# Designing a minibinder for a nuclear transport factor 2 family protein

The target is a nuclear transport factor 2 family protein from Curtobacterium.

Target sequence: MTDAAVTRSTLPWAVDWSLNRTNAGDVQSVLETFAPGATVTHDGVELRNEIIGEFVQSPWFIAGYIHVPIRHWLRENDRWQVIVDMSGRHEDLRAEAGPFLFDFRLGPSGRITDLIITARSDSAAQTT

Starting binder sequence: MKRQEVFQYFLNALRKVEKAKKEGKDPKEVAKKLFPEFLKKVNIKSPKEYDFYHKFLMKYAMSN

None of these binders has been made or tested, and every structure and binding effect described is a prediction.

## Step 1: S63I

Q: Binder Ser63, in the C-terminal loop, touches target Ile51. Is predicted binding preserved in the S63I variant?

A: No, it's reduced. Isoleucine keeps that contact and also reaches target Glu50, so the contacts do not explain the loss. The starting binder remains the best design so far.

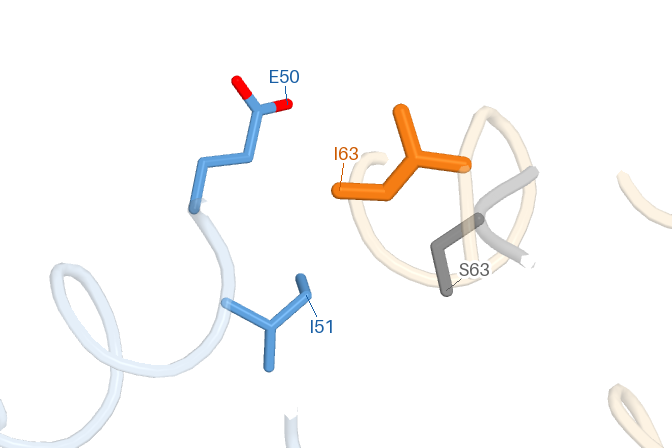
S63I beside target Glu50 and Ile51, with the old side chain gray, the new one orange and target residues blue. Only one of the repeated predictions is pictured each time, with dashes for its possible hydrogen bonds; only those that persist from model to model count as bonds in the text.

## Step 2: F52E+F56L

Q: In binder helix 3, Phe52 rests on target Ser58, Pro59 and Trp60, and Phe56 on target Ile51, Glu54 and Phe55. Is F52E+F56L predicted to be a help, a hindrance or neither?

A: A hindrance, and the pair is dropped. The variant cannot be placed reliably on the target. Losing both rings probably removes much nonpolar packing, though their effects cannot be separated here.

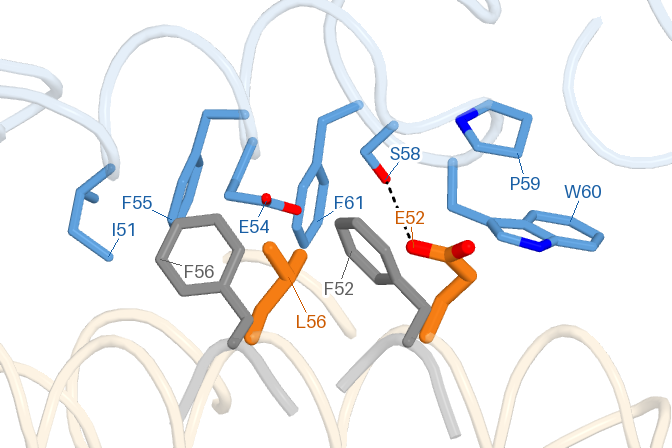
F52E+F56L with target Ile51, Glu54, Phe55 and Ser58 through Phe61.

## Step 3: R3I+F52H

Q: Arg3, in binder helix 1, touches target Trp60 and Leu93, while binder Phe52 covers target Ser58 through Trp60. Does R3I+F52H improve predicted binding?

A: It appears not; little changes, and neither mutation is kept. Ile3 retains only the Trp60 contact. His52 leaves Trp60, lies along target Glu54, Gln57, Ser58 and Pro59, and hydrogen-bonds to the Glu54 backbone. Gains and losses may cancel.

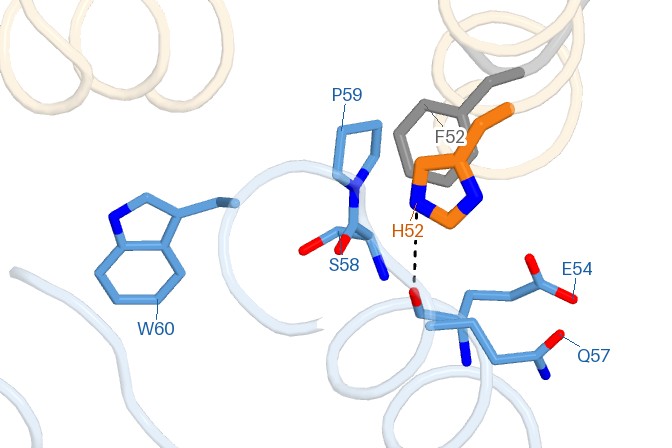
F52H with target Glu54 and Gln57 through Trp60.

## Step 4: E37L

Q: Glu37, in binder helix 2, has no lasting contact with the target. What does E37L do to predicted affinity?

A: It leaves it about the same. Leucine makes no lasting contact either, so the position probably lies too far from the interface to matter. Glu37 stays.

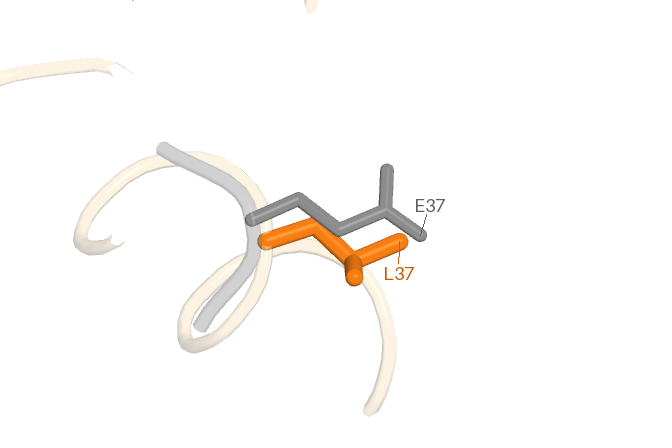
E37L, with no target residue near enough to be drawn.

## Step 5: F7Y

Q: Phe7, in binder helix 1, sits against target Phe55 and Phe61. Does modelled binding hold up with F7Y?

A: No, it falls, so Phe7 stays. Tyrosine hydrogen-bonds to target His42 and still touches Phe61, but loses Phe55. The polar bond apparently does not repay the lost aromatic packing.

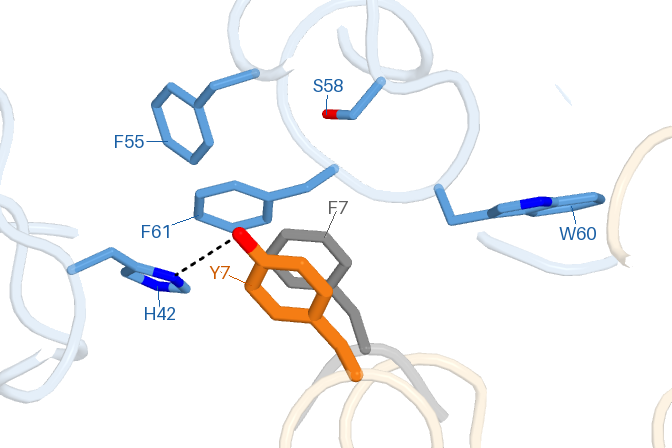
F7Y among target His42, Phe55, Ser58, Trp60 and Phe61.

## Step 6: Y60S

Q: Tyr60, in binder helix 3, leans on target Leu47 and Ile51. What is the predicted verdict on Y60S: help, hindrance or neither?

A: A hindrance, so Tyr60 is retained. The variant's position on the target is uncertain. Serine is probably too small and polar to cover these two hydrophobic side chains.

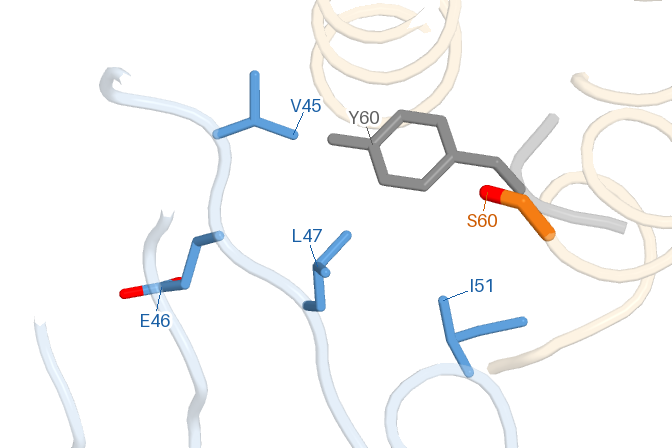
Y60S near target Val45, Glu46, Leu47 and Ile51.

## Step 7: F52E+F56R

Q: Binder Phe52 and Phe56 together cover target Ile51, Glu54, Phe55 and Ser58 through Trp60. Is the binder improved by F52E+F56R?

A: It appears not; predicted binding worsens sharply, and the pair is discarded. No dependable bound arrangement emerges. Step 2 also has Glu52 but loses less, suggesting that position 56 tolerates a nonpolar leucine better than a charged arginine.

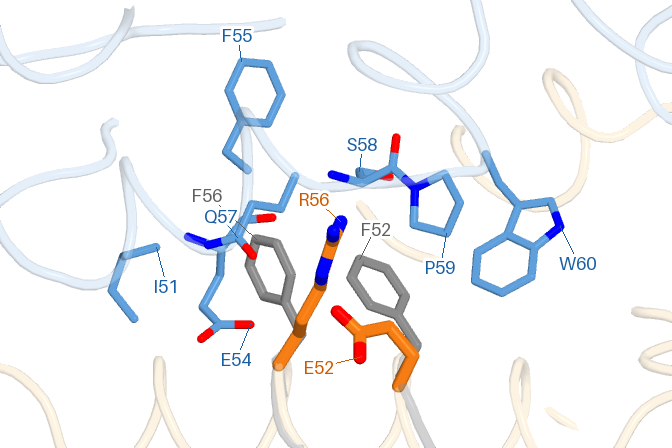
F52E+F56R laid onto the earlier design's pose, with target Ile51, Glu54, Phe55 and Gln57 through Trp60.

## Step 8: F56E

Q: Binder Phe56 nestles against target Ile51, Glu54 and Phe55. What does F56E alone do to expected affinity?

A: It lowers it greatly, and Phe56 stays. Again the binder cannot be positioned with confidence. Glutamate would put a charge on a hydrophobic patch, close to the like charge of target Glu54, which plausibly explains the cost.

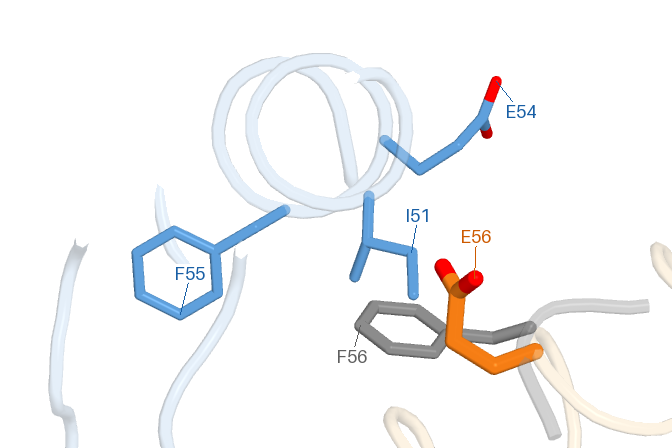
F56E facing target Ile51, Glu54 and Phe55.

## Step 9: E49D+F52H

Q: In binder helix 3, Glu49 touches target Trp60, as does Phe52, which also meets target Ser58 and Pro59. Is predicted binding preserved with E49D+F52H?

A: Preserved and improved, making this the best design so far. Asp49 touches target Pro59, and His52 repeats its step 3 contacts, including the bond to the target Glu54 backbone. Binder Tyr53 gains Pro59, while binder Gln4 and Phe7 gain Trp60; binder Arg3 loses Trp60, and Phe7 loses target Phe61.

The smaller residues may let helix 1 settle differently around Trp60. Neither mutation is tried alone, so the credit belongs to the pair.

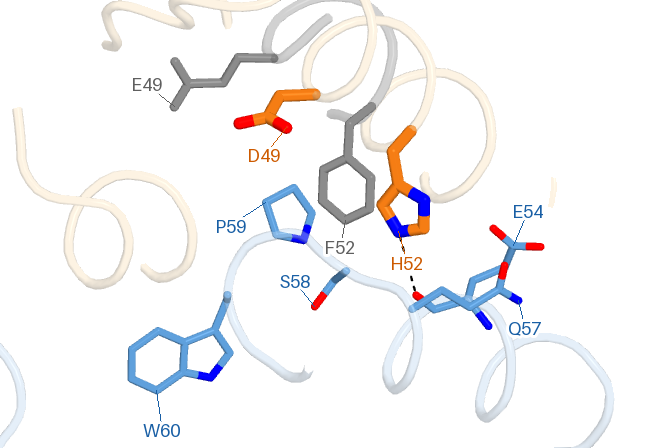
E49D+F52H with target Glu54 and Gln57 through Trp60.

## Step 10: L11Y

Q: Leu11, in binder helix 1, contacts target Val45. Is L11Y expected to help, hinder or do neither?

A: It hinders, and Leu11 stays. Tyrosine keeps Val45, reaches target Asp43 and hydrogen-bonds to target His42. However, binder Gln4 loses target Trp60, binder Phe7 loses target Phe55, and binder Gln8 loses a hydrogen bond to Asp43. The bulky ring may push its neighbors out of place.

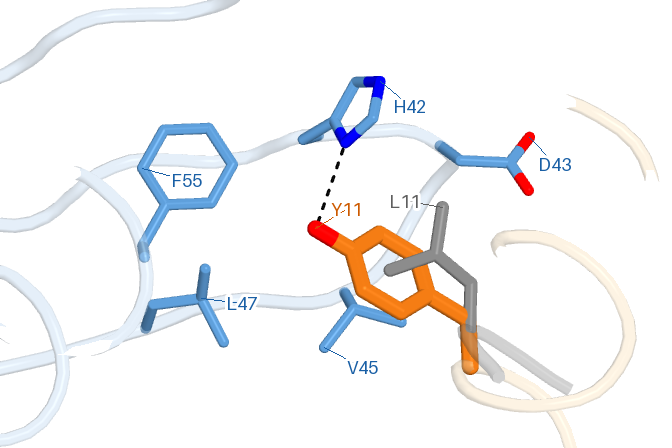
L11Y with target His42, Asp43, Val45, Leu47 and Phe55.

## Step 11: R15V

Q: Arg15, in binder helix 1, hydrogen-bonds to the backbone of target Asp43 and lies against target Val45. Does R15V improve the binder?

A: It appears not; modelled binding is much weaker, so Arg15 stays. Valine only grazes Val45, and its side chain cannot form hydrogen bonds. Binder Gln4 and Phe7 also lose target Trp60, although binder Arg3 gains it, along with a salt bridge to target Asp92. Arginine's reach and polar tip probably anchor this end of the helix.

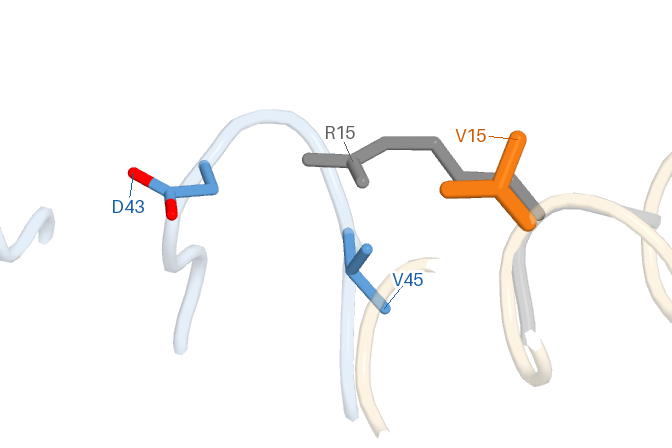
R15V beside target Asp43 and Val45.

## Step 12: Q4F

Q: Gln4, in binder helix 1, touches target Trp60. How does Q4F affect predicted affinity?

A: It leaves it essentially unchanged, and the mutation is not adopted. The ring meets target His42, Trp60, Ala97 and Phe100, but binder Gln8 loses its hydrogen bond to target Asp43. That loss may offset the extra packing.

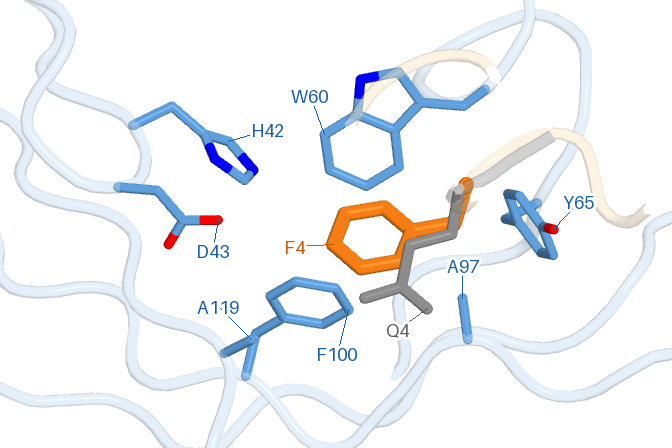
Q4F among target His42, Asp43, Trp60, Ala97 and Phe100.

## Step 13: F7H+L11I

Q: Binder Phe7 now contacts target His42, Phe55 and Trp60, and binder Leu11 contacts target Val45. Is computed binding preserved with F7H+L11I?

A: No, it's reduced, and both mutations are dropped. His7 hydrogen-bonds to His42 and keeps Trp60 but loses Phe55, while Ile11 trades Val45 for His42. Binder Tyr60 also shifts from target Ile51 to Val45. Poorer hydrophobic packing is a likely cause, and either mutation could be responsible.

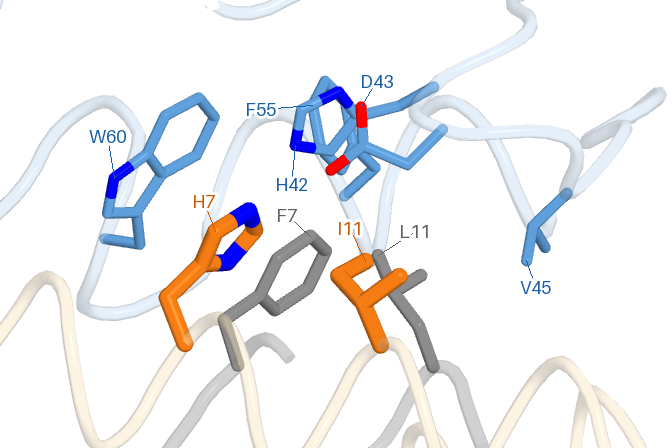
F7H+L11I with target His42, Asp43, Val45, Phe55 and Trp60.

## Step 14: Q4E+F7N

Q: Binder Gln4 and Phe7 share target Trp60, and Phe7 also meets target His42 and Phe55. Would Q4E+F7N be a predicted help, a hindrance or neither?

A: A hindrance, so the pair is set aside. Glu4 merely brushes target Glu96. Asn7 hydrogen-bonds to the Trp60 backbone and touches target Phe61, but gives up His42 and Phe55. Both the lost ring and the acid near Glu96 may contribute.

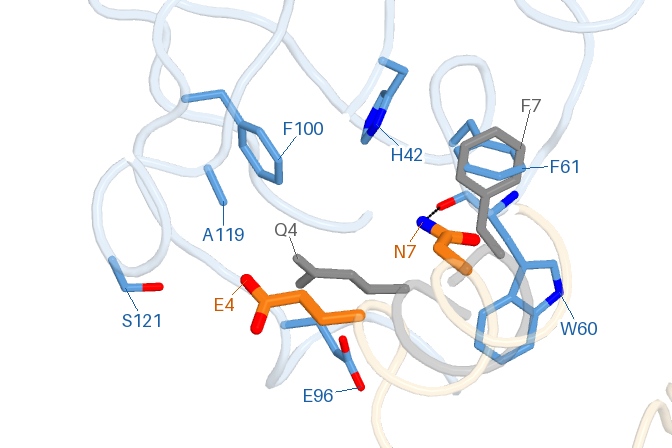
Q4E+F7N near target His42, Trp60, Phe61, Glu96 and Phe100.

## Step 15: Q4Y

Q: Binder Gln4 still rests on target Trp60. Is the binder improved by Q4Y?

A: It appears so; predicted binding rises, and this becomes the best design so far. Tyrosine packs against target His42, Trp60, Ala97, Phe100 and Ala119 and hydrogen-bonds to target Asp43. Binder His52 also gains a hydrogen bond to target Ser58.

As in step 12, binder Gln8 loses its bond to Asp43, but tyrosine supplies a replacement. Its hydroxyl is therefore the likely advantage over phenylalanine.

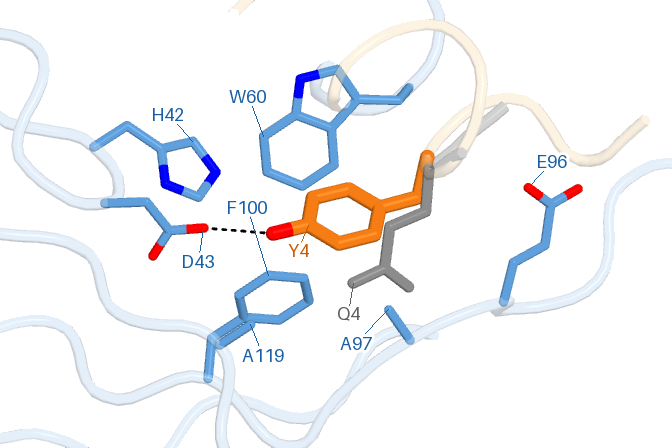
Q4Y among target His42, Asp43, Trp60, Ala97, Phe100 and Ala119.

## Step 16: R3I

Q: Binder Arg3 now lies on target Pro59 and Trp60. What does R3I do to modelled affinity?

A: It raises it, and Ile3 joins the best design so far. Isoleucine keeps both contacts and adds target Tyr65 and Leu93, while its backbone hydrogen-bonds to target Glu96. Binder Tyr4 loses target Ala119.

A compact nonpolar side chain seems to suit this hydrophobic cluster. R3I+F52H brings no gain in step 3, so the benefit may depend on Asp49 or Tyr4 being present.

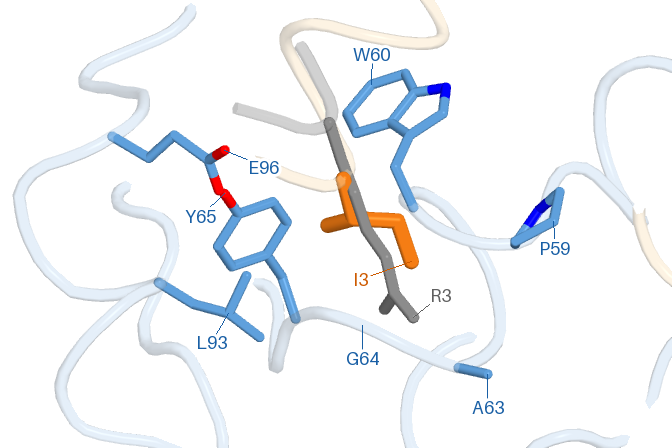
R3I with target Pro59, Trp60, Tyr65, Leu93 and Glu96.

## Step 17: K2Y+Y4I

Q: Lys2, in the binder's N-terminal loop, touches target Glu96. Binder Tyr4 now hydrogen-bonds to target His42 and Asp43 and lies against target Trp60, Ala97 and Phe100. Is predicted binding preserved with K2Y+Y4I?

A: No, it's greatly reduced, and neither mutation is kept. Tyr2 moves to target Leu93 and Arg94. Ile4 touches Trp60 and target Tyr65 but forms neither hydrogen bond. Losing those bonds probably matters, as may removing the positive charge beside Glu96.

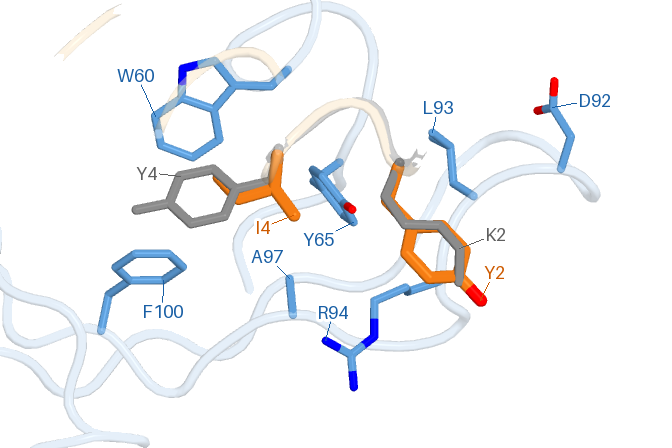
K2Y+Y4I with target Trp60, Tyr65, Leu93, Arg94, Ala97 and Phe100.

## Step 18: K2N+F7L

Q: Binder Lys2 meets target Glu96, and binder Phe7 meets target His42, Phe55, Ser58 and Trp60. What is the computed verdict on K2N+F7L: help, hindrance or neither?

A: A large hindrance, so the pair is rejected. Asn2 has no stable contact, and Leu7 keeps only His42 and Trp60. Binder Tyr4 loses Trp60 and both hydrogen bonds, although binder Gln8 regains its bond to target Asp43. Phe7 may help seat Tyr4, but the loss of Lys2 could also be to blame.

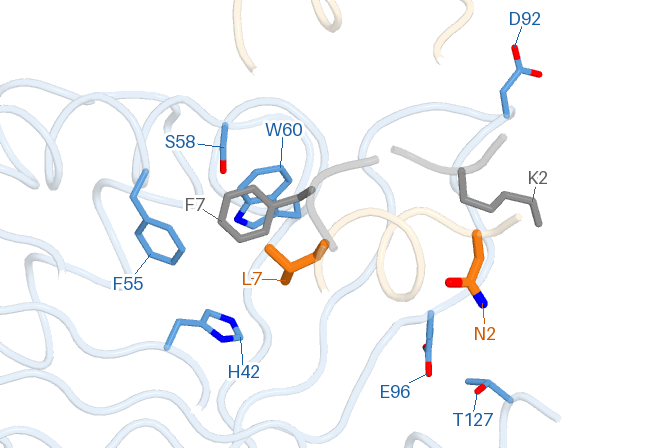
K2N+F7L with target His42, Phe55, Ser58, Trp60 and Glu96.

## What this target wants from a binder

The best design overall comes from step 16 and carries R3I+Q4Y+E49D+F52H. It is predicted to bind far better than the starting binder, with a confidently modelled interface.

Final binder sequence: MKIYEVFQYFLNALRKVEKAKKEGKDPKEVAKKLFPEFLKKVNIKSPKDYDHYHKFLMKYAMSN

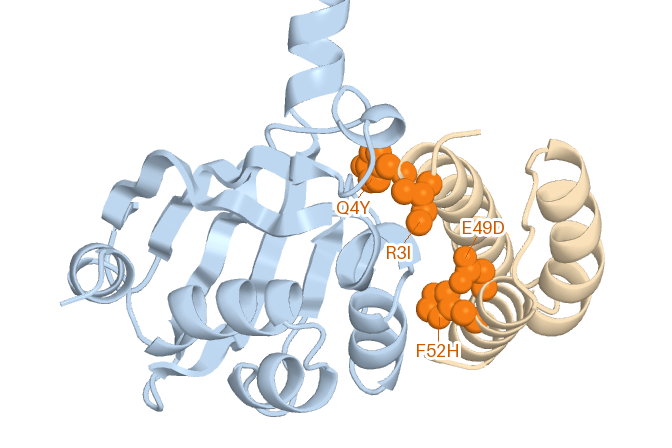
The final complex, with the target pale blue, the binder pale orange and the side chains that differ from the start as orange spheres.

In binder helix 1, the predictions favor a nonpolar Ile3 against target Trp60, Tyr65 and Leu93, and a Tyr4 that combines ring packing with hydrogen bonds to target His42 and Asp43. They favor keeping Phe7, since every replacement tried, alone or paired, loses target Phe55 and fares worse. Leu11 and Leu14 cover target Val45, and the long, polar Arg15 reaches the target Asp43 backbone.

In binder helix 3, they favor Asp49 together with His52 near target Pro59, and the large rings of Phe56 and Tyr60 over the patch formed by target Leu47, Ile51 and Phe55. Binder Lys55 and Lys59 form salt bridges with target Glu54, though neither is varied. Binder Lys2 may be worth keeping beside target Glu96, but it is only ever changed as part of a pair.

The predictions argue against a charge at binder position 56, a small side chain at 15 or 60, and extra bulk at 11 or 63. A new contact or hydrogen bond appears to help most when the packing around it survives.